Biochemist: The target is a GreA/GreB family elongation factor from Sediminibacterium: MKPLTKQLILLQEDYQLLKNHTRLVADNESIESKSARKLAAELENDPLVLEKHAFPKDVIRIHSEVTLQDLITKKEISFTLVLPGEANVQLKKVSVYAPMGTAVIGYRQGDEFMWEMPSGERAYTILRVNNPD

The starting nanobody, numbered sequentially, is: QVQLVESGGGLVQAGGSLRLSCAASGFTFSRWQMRWYRQAPGKEREWVAAINRRGSLTYYADSVKGRFTISRDNAKNTVYLQMNSLKPEDTAVYYCNVDVEDDDGDITNYWGQGTQVTVSA

Structural biologist: All structures and binding outcomes here come from computed models, not measurements.

Biochemist: In the binder's CDR2, Arg53 meets target Asp46 through packing, a backbone hydrogen bond and a salt bridge. Would Arg53Tyr make a stronger or weaker binder?

Structural biologist: Weaker, by prediction, with no reliable docking. Tyrosine cannot pair charges with aspartate, which may explain it. The starting design remains the current lead.

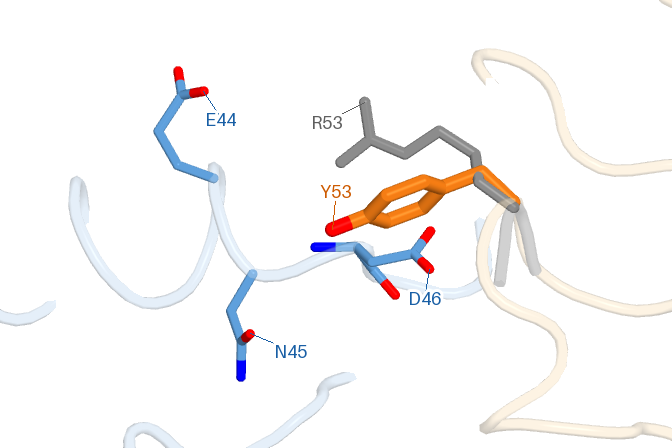
Arg53Tyr overlaid on the earlier pose near target Asp46, with the old side chain gray, the new orange and target residues blue. These views use one predicted model apiece and draw its polar contacts as dashes; the discussion ignores those that don't recur across predictions.

Biochemist: Binder Arg54 also salt-bridges target Asp46 and hydrogen-bonds to Asn45, while Glu101 in CDR3 pairs with target Lys19. Is binding diminished with Arg54Gly and Glu101Ile?

Structural biologist: Yes, predicted binding drops, and the pose is uncertain. Two salt bridges go and glycine may loosen the loop, but I cannot separate the effects.

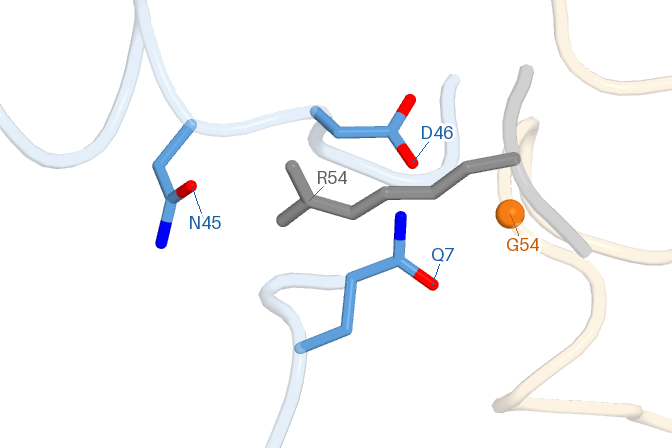
Arg54Gly beside target Gln7, Asn45 and Asp46.

Biochemist: Tyr59 in CDR2 rests on target Leu50 and Pro56; Asp103 in CDR3 has no steady partner. Can I order Tyr59Val with Asp103Val without losing binding?

Structural biologist: Yes, binding is expected to improve, and this becomes the current lead. Val59 keeps both contacts and adds target Ile9 and Leu48, so a compact side chain may suit this hydrophobic patch. Val103 makes no lasting contact but could still contribute. Binder Tyr37 switches its hydrogen bond from target Glu51 to His53, and Glu101 loses its salt bridge.

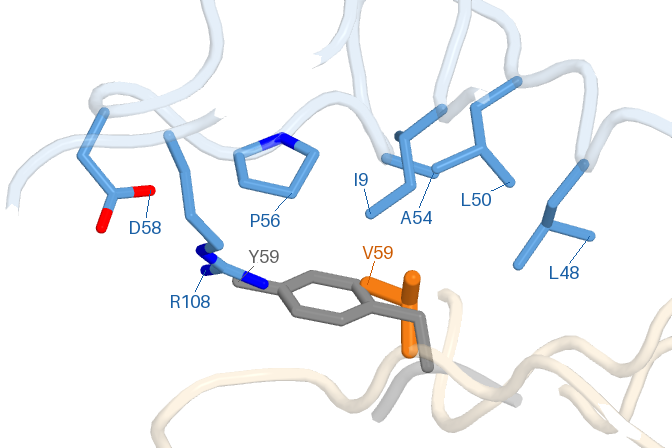
Tyr59Val among target Ile9, Leu48, Leu50 and Pro56.

Biochemist: Arg54 still engages target Asn45 and Asp46, while Ile107 in CDR3 has no stable contact. Stronger or weaker with Arg54Met and Ile107Leu?

Structural biologist: Stronger in the model, so both carry forward. Met54 keeps only the backbone hydrogen bond to target Asp46, and Leu107 grazes target Gln12. The salt bridge at 54 seems dispensable, though the contacts don't explain the gain.

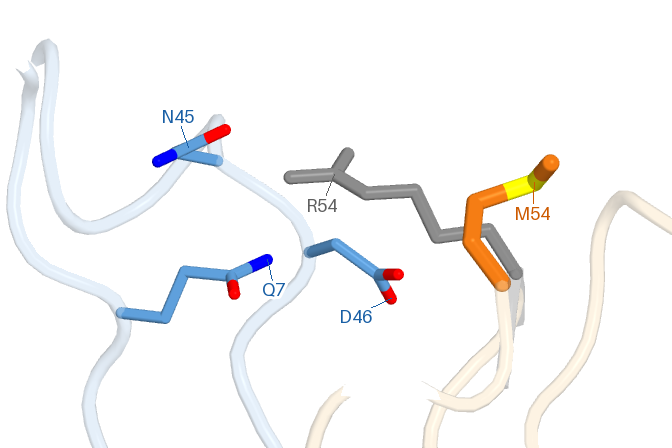
Arg54Met near target Gln7, Asn45 and Asp46.

Biochemist: In CDR2, Ser56 hydrogen-bonds to target Gln7 and Thr58 brushes target Leu48. Do Ser56Ala and Thr58Val diminish binding?

Structural biologist: No, predicted binding is about level, and the current lead stays. Each new residue lightly touches the same partner, suggesting that neither hydroxyl is essential.

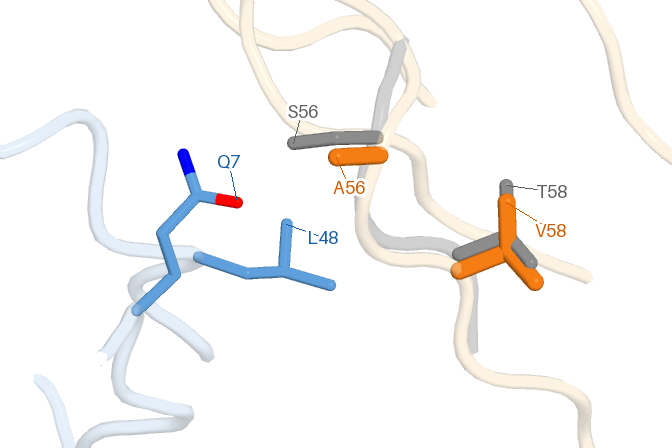
Ser56Ala and Thr58Val with target Gln7 and Leu48.

Biochemist: In CDR3, Asp99 lies near target Glu51, and Val100 has no steady contact. Is Asp99Leu with Val100Pro safe to order?

Structural biologist: Yes, modelled binding improves, making this the current lead. Leu99 skims target Gln12 and Glu51, while Pro100 has no firm partner. Binder Arg35 regains a salt bridge to Glu51, though Val59 leaves target Ile9. Removing an acid beside an acid plausibly eases repulsion, and proline may stiffen the loop.

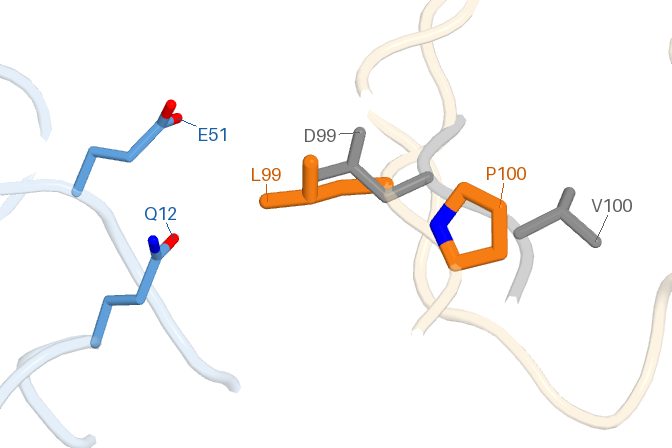
Asp99Leu and Val100Pro near target Gln12 and Glu51.

Biochemist: Asn52 in CDR2 hydrogen-bonds to both backbone and side chain of target Asp46 and lies against Leu48. Arg53 supplies its salt bridge. Would Asn52Tyr with Arg53Leu be stronger or weaker?

Structural biologist: Much weaker, the prediction says, with no trustworthy pose. The pair probably dismantles the polar network around target Asp46.

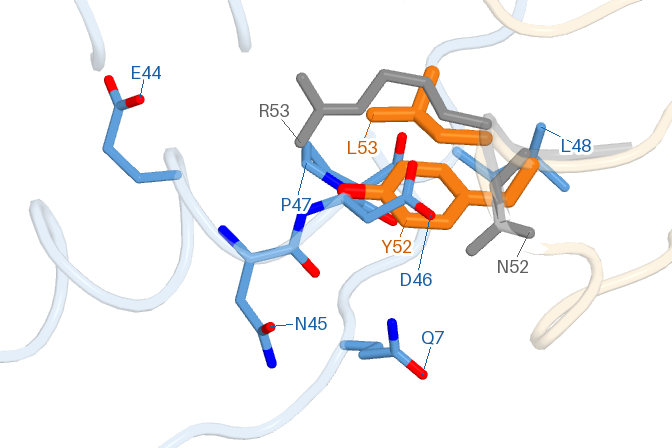
Asn52Tyr and Arg53Leu overlaid on the earlier pose near target Asp46 and Leu48.

Biochemist: Leu57 in CDR2 sits against target Gln7 and Leu48. Does Leu57Arg, with Asn52His at the Asp46 contact, diminish binding?

Structural biologist: Yes, predicted binding falls sharply, and no placement is convincing. Histidine may not reproduce asparagine's hydrogen bonds, and arginine puts charge beside a leucine. Either could be responsible.

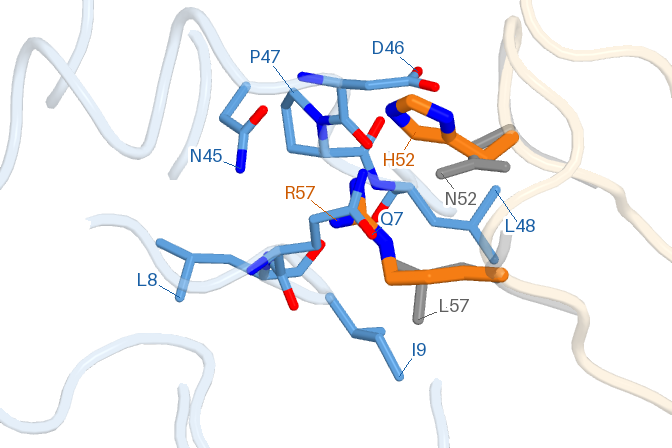
Asn52His and Leu57Arg overlaid on the earlier pose near target Gln7, Asp46 and Leu48.

Biochemist: Can I order Asn52Val with Arg53Gln, replacing two partners of target Asp46, without worry?

Structural biologist: No, expect a large loss; the model finds no dependable pose. Valine's side chain cannot hydrogen-bond and glutamine is uncharged, so the aspartate is probably poorly held.

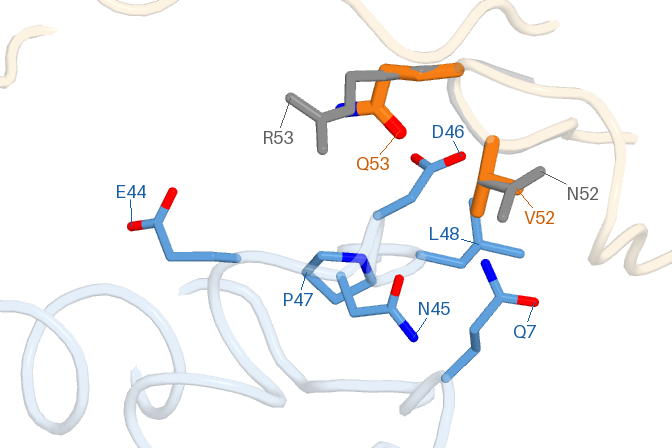
Asn52Val and Arg53Gln overlaid on the earlier pose around target Asp46.

Biochemist: Arg53 still salt-bridges target Asp46 in the current lead. Is Arg53Tyr alone stronger or weaker in this background?

Structural biologist: Weaker, as modelled. Tyr53 keeps the packing and backbone hydrogen bond, Met54 now leans on target Asp46, and Glu101 hydrogen-bonds to target Tyr15. That apparently fails to offset losing the salt bridges of both Arg53 and Arg35.

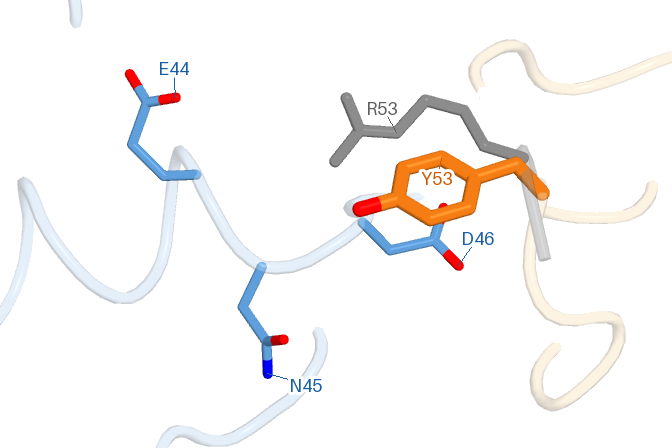
Arg53Tyr beside target Glu44, Asn45 and Asp46.

Biochemist: Gln33 in CDR1 lies on target Leu48 and Val49, hydrogen-bonding to the latter's backbone. Leu107 now rests on target Gln12. Is binding diminished by Gln33Glu with Leu107Ile?

Structural biologist: Yes, greatly in the prediction, and the docking is unreliable. I suspect glutamate, which lacks the amide donor and brings charge to a hydrophobic strand, but this step doesn't isolate it.

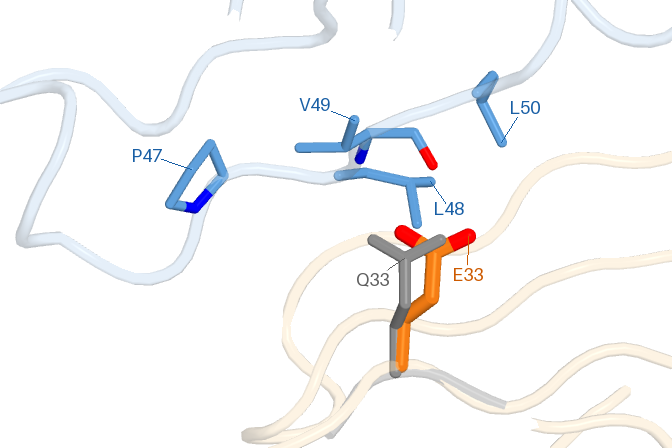
Gln33Glu overlaid on the earlier pose by target Leu48 and Val49.

Biochemist: Arg53 salt-bridges target Asp46, whereas Met54 binds it only through backbone. Can I safely order Arg53Ser with Met54Arg?

Structural biologist: No, predicted binding declines. Ser53 hydrogen-bonds to target Asp46 and Arg54 recovers its original contacts, while Tyr37 loses target His53. An arginine at 54 seemingly cannot stand in for one at 53.

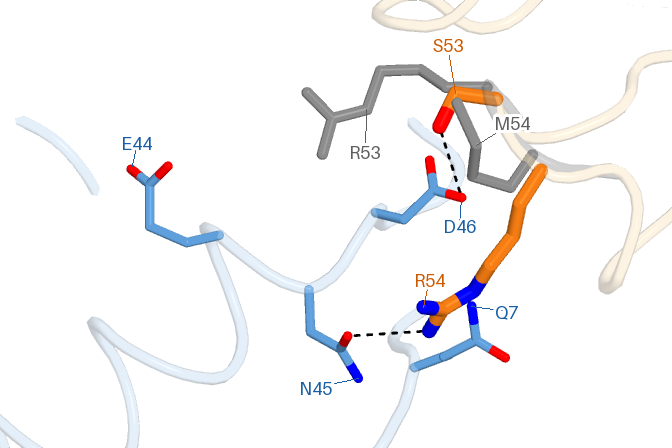
Arg53Ser and Met54Arg near target Asn45 and Asp46.

Biochemist: In the current lead, Glu101 is again paired with target Lys19. Would Glu101Leu be stronger or weaker?

Structural biologist: Stronger, by prediction, and it becomes the current lead. Leu101 settles against target Val49 and makes a backbone hydrogen bond to target Gln16. Covering that valine is probably worth more than a salt bridge that comes and goes.

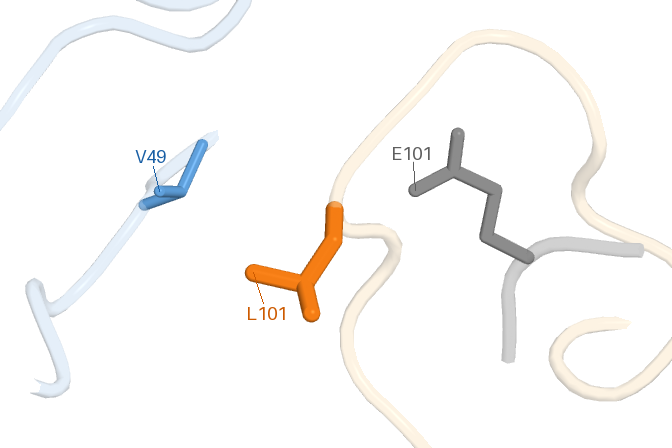
Glu101Leu by target Val49, with the old binder overlaid on the new pose.

Biochemist: In CDR3, Asp102 only grazes target Gln12 and Gln16, and Asp106 has no steady partner. Do Asp102Gly and Asp106Ser diminish binding?

Structural biologist: Yes, the computed loss is large. Neither new residue holds the target, and Arg35 and Val59 even gain contacts, so the interface doesn't explain it. Perhaps the aspartates support the loop's shape.

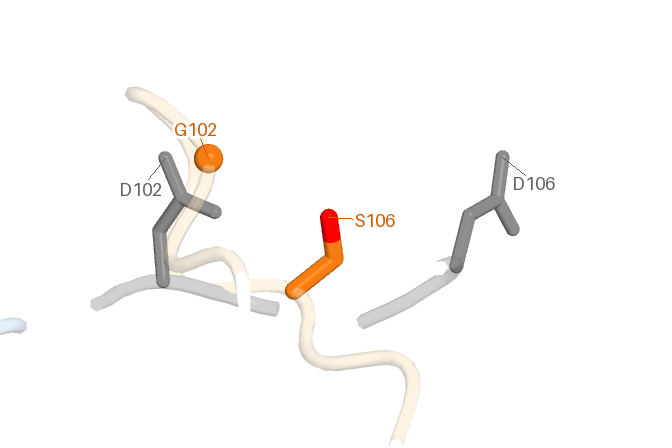
Asp102Gly and Asp106Ser, with the old binder overlaid on the new pose and no target residue close enough to draw.

Biochemist: Pro100 lightly touches target Gln12, Val49 and Glu51. Can I order Pro100Val without losing binding?

Structural biologist: No, binding is expected to drop. Val100 makes no lasting contact, and Leu101 slips off target Val49, although Val59 regains target Ile9. Proline probably helps by holding its neighbour in place.

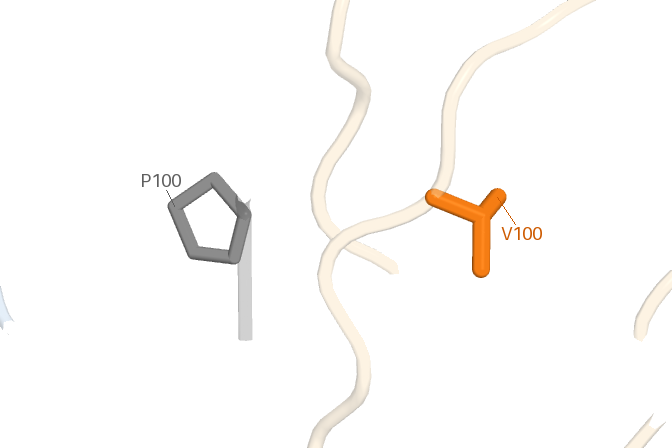
Pro100Val, with the old binder overlaid on the new pose and no target residue within drawing range.

Biochemist: Phe29 in CDR1 has no steady target contact, and Arg53 retains its hold on target Asp46. Stronger or weaker with Phe29Ser and Arg53Tyr?

Structural biologist: Neither; predicted binding is comparable, so the current lead stands. Ser29 has no partner, Tyr53 keeps just the backbone hydrogen bond, and Arg35 and Tyr37 lose their bonds to the target. New contacts may compensate: binder Met54, Leu101 and Asp104 reach target Asp46, Pro47 and Arg23, respectively.

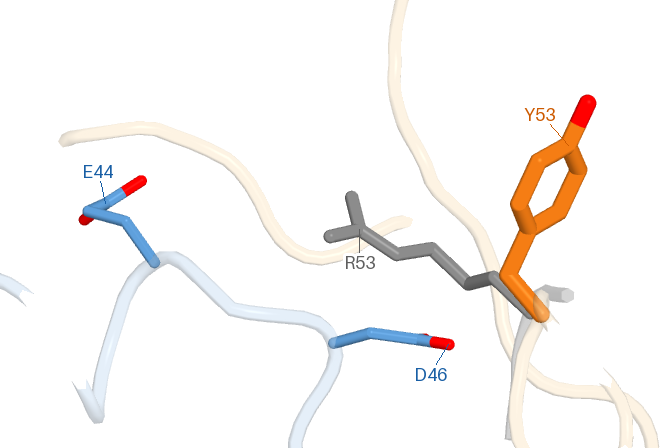
Arg53Tyr near target Glu44 and Asp46.

Biochemist: Trp32 in CDR1 also lacks a steady contact. Is binding diminished if Trp32Phe accompanies Arg53Tyr at the Asp46 salt bridge?

Structural biologist: Yes, severely in the model. Tyr53 still touches target Asp46, and Phe32 has no firm partner. Arg35 loses its salt bridge, Tyr37 shifts from target His53 to Glu51, and Val59 leaves target Pro56. Tryptophan may brace the binding loops, but its role isn't isolated.

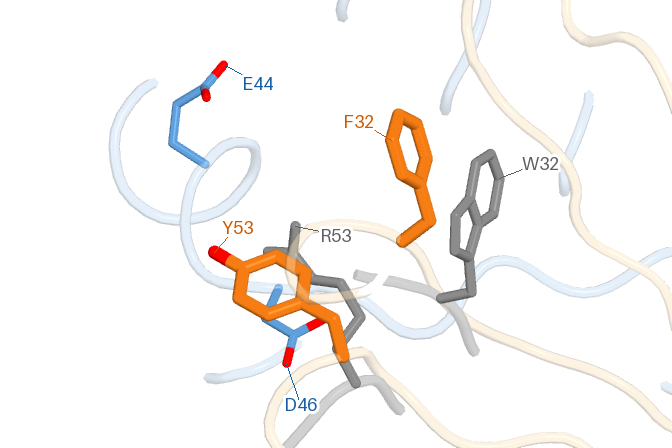
Trp32Phe and Arg53Tyr with target Glu44 and Asp46.

Biochemist: Asn52 hydrogen-bonds to target Asp46, and Val59 sits on target Leu48, Leu50 and Pro56. Can I order Asn52Leu with Val59Tyr without worry?

Structural biologist: No, predicted binding falls steeply, without a credible pose. The starting design docks with Tyr59, so I mainly suspect leucine, which resembles asparagine in shape but lacks its hydrogen-bonding amide.

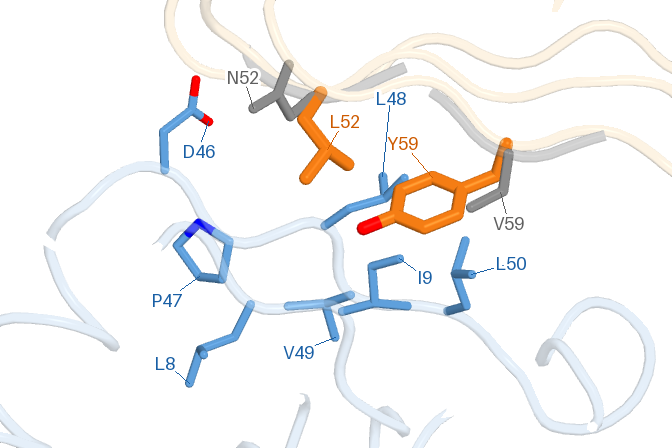
Asn52Leu and Val59Tyr overlaid on the earlier pose near target Asp46, Leu48 and Leu50.

Biochemist: Which design is best overall?

Structural biologist: The one carrying Arg54Met, Tyr59Val, Asp99Leu, Val100Pro, Glu101Leu, Asp103Val and Ile107Leu. It has a confidently modelled interface and is predicted to bind far better than the start: QVQLVESGGGLVQAGGSLRLSCAASGFTFSRWQMRWYRQAPGKEREWVAAINRMGSLTVYADSVKGRFTISRDNAKNTVYLQMNSLKPEDTAVYYCNVLPLDVDGDLTNYWGQGTQVTVSA

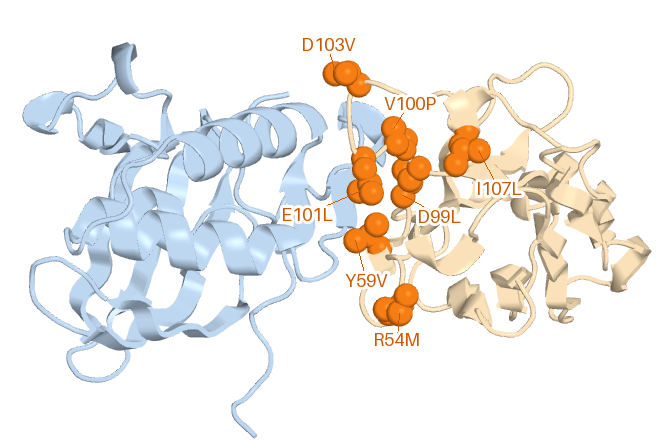
The final complex, with the target pale blue, the binder pale orange and substituted side chains as orange spheres.

Biochemist: What does this target want from a binder?

Structural biologist: The predictions favor a polar grip on target Asp46, using asparagine's amide at binder position 52 and preferably arginine at 53; position 54 needs no charge. Along target Leu48, Val49 and Leu50, they favor neutral Gln33 bonding to the backbone and aliphatic side chains at 57, 59 and 101, with Pro100 apparently positioning the last. Near target Glu51, they favor Arg35 and a neutral residue at 99. Framework Tyr37 and Trp47 complete the interface at target His53 and Ala54.

Avoid replacing Asn52 or putting charge at 33 or 57, bearing in mind that those warnings come from paired substitutions. Be cautious also with Trp32, Asp102 and Asp106: they make little or no contact, yet the steps that change them bring large predicted losses.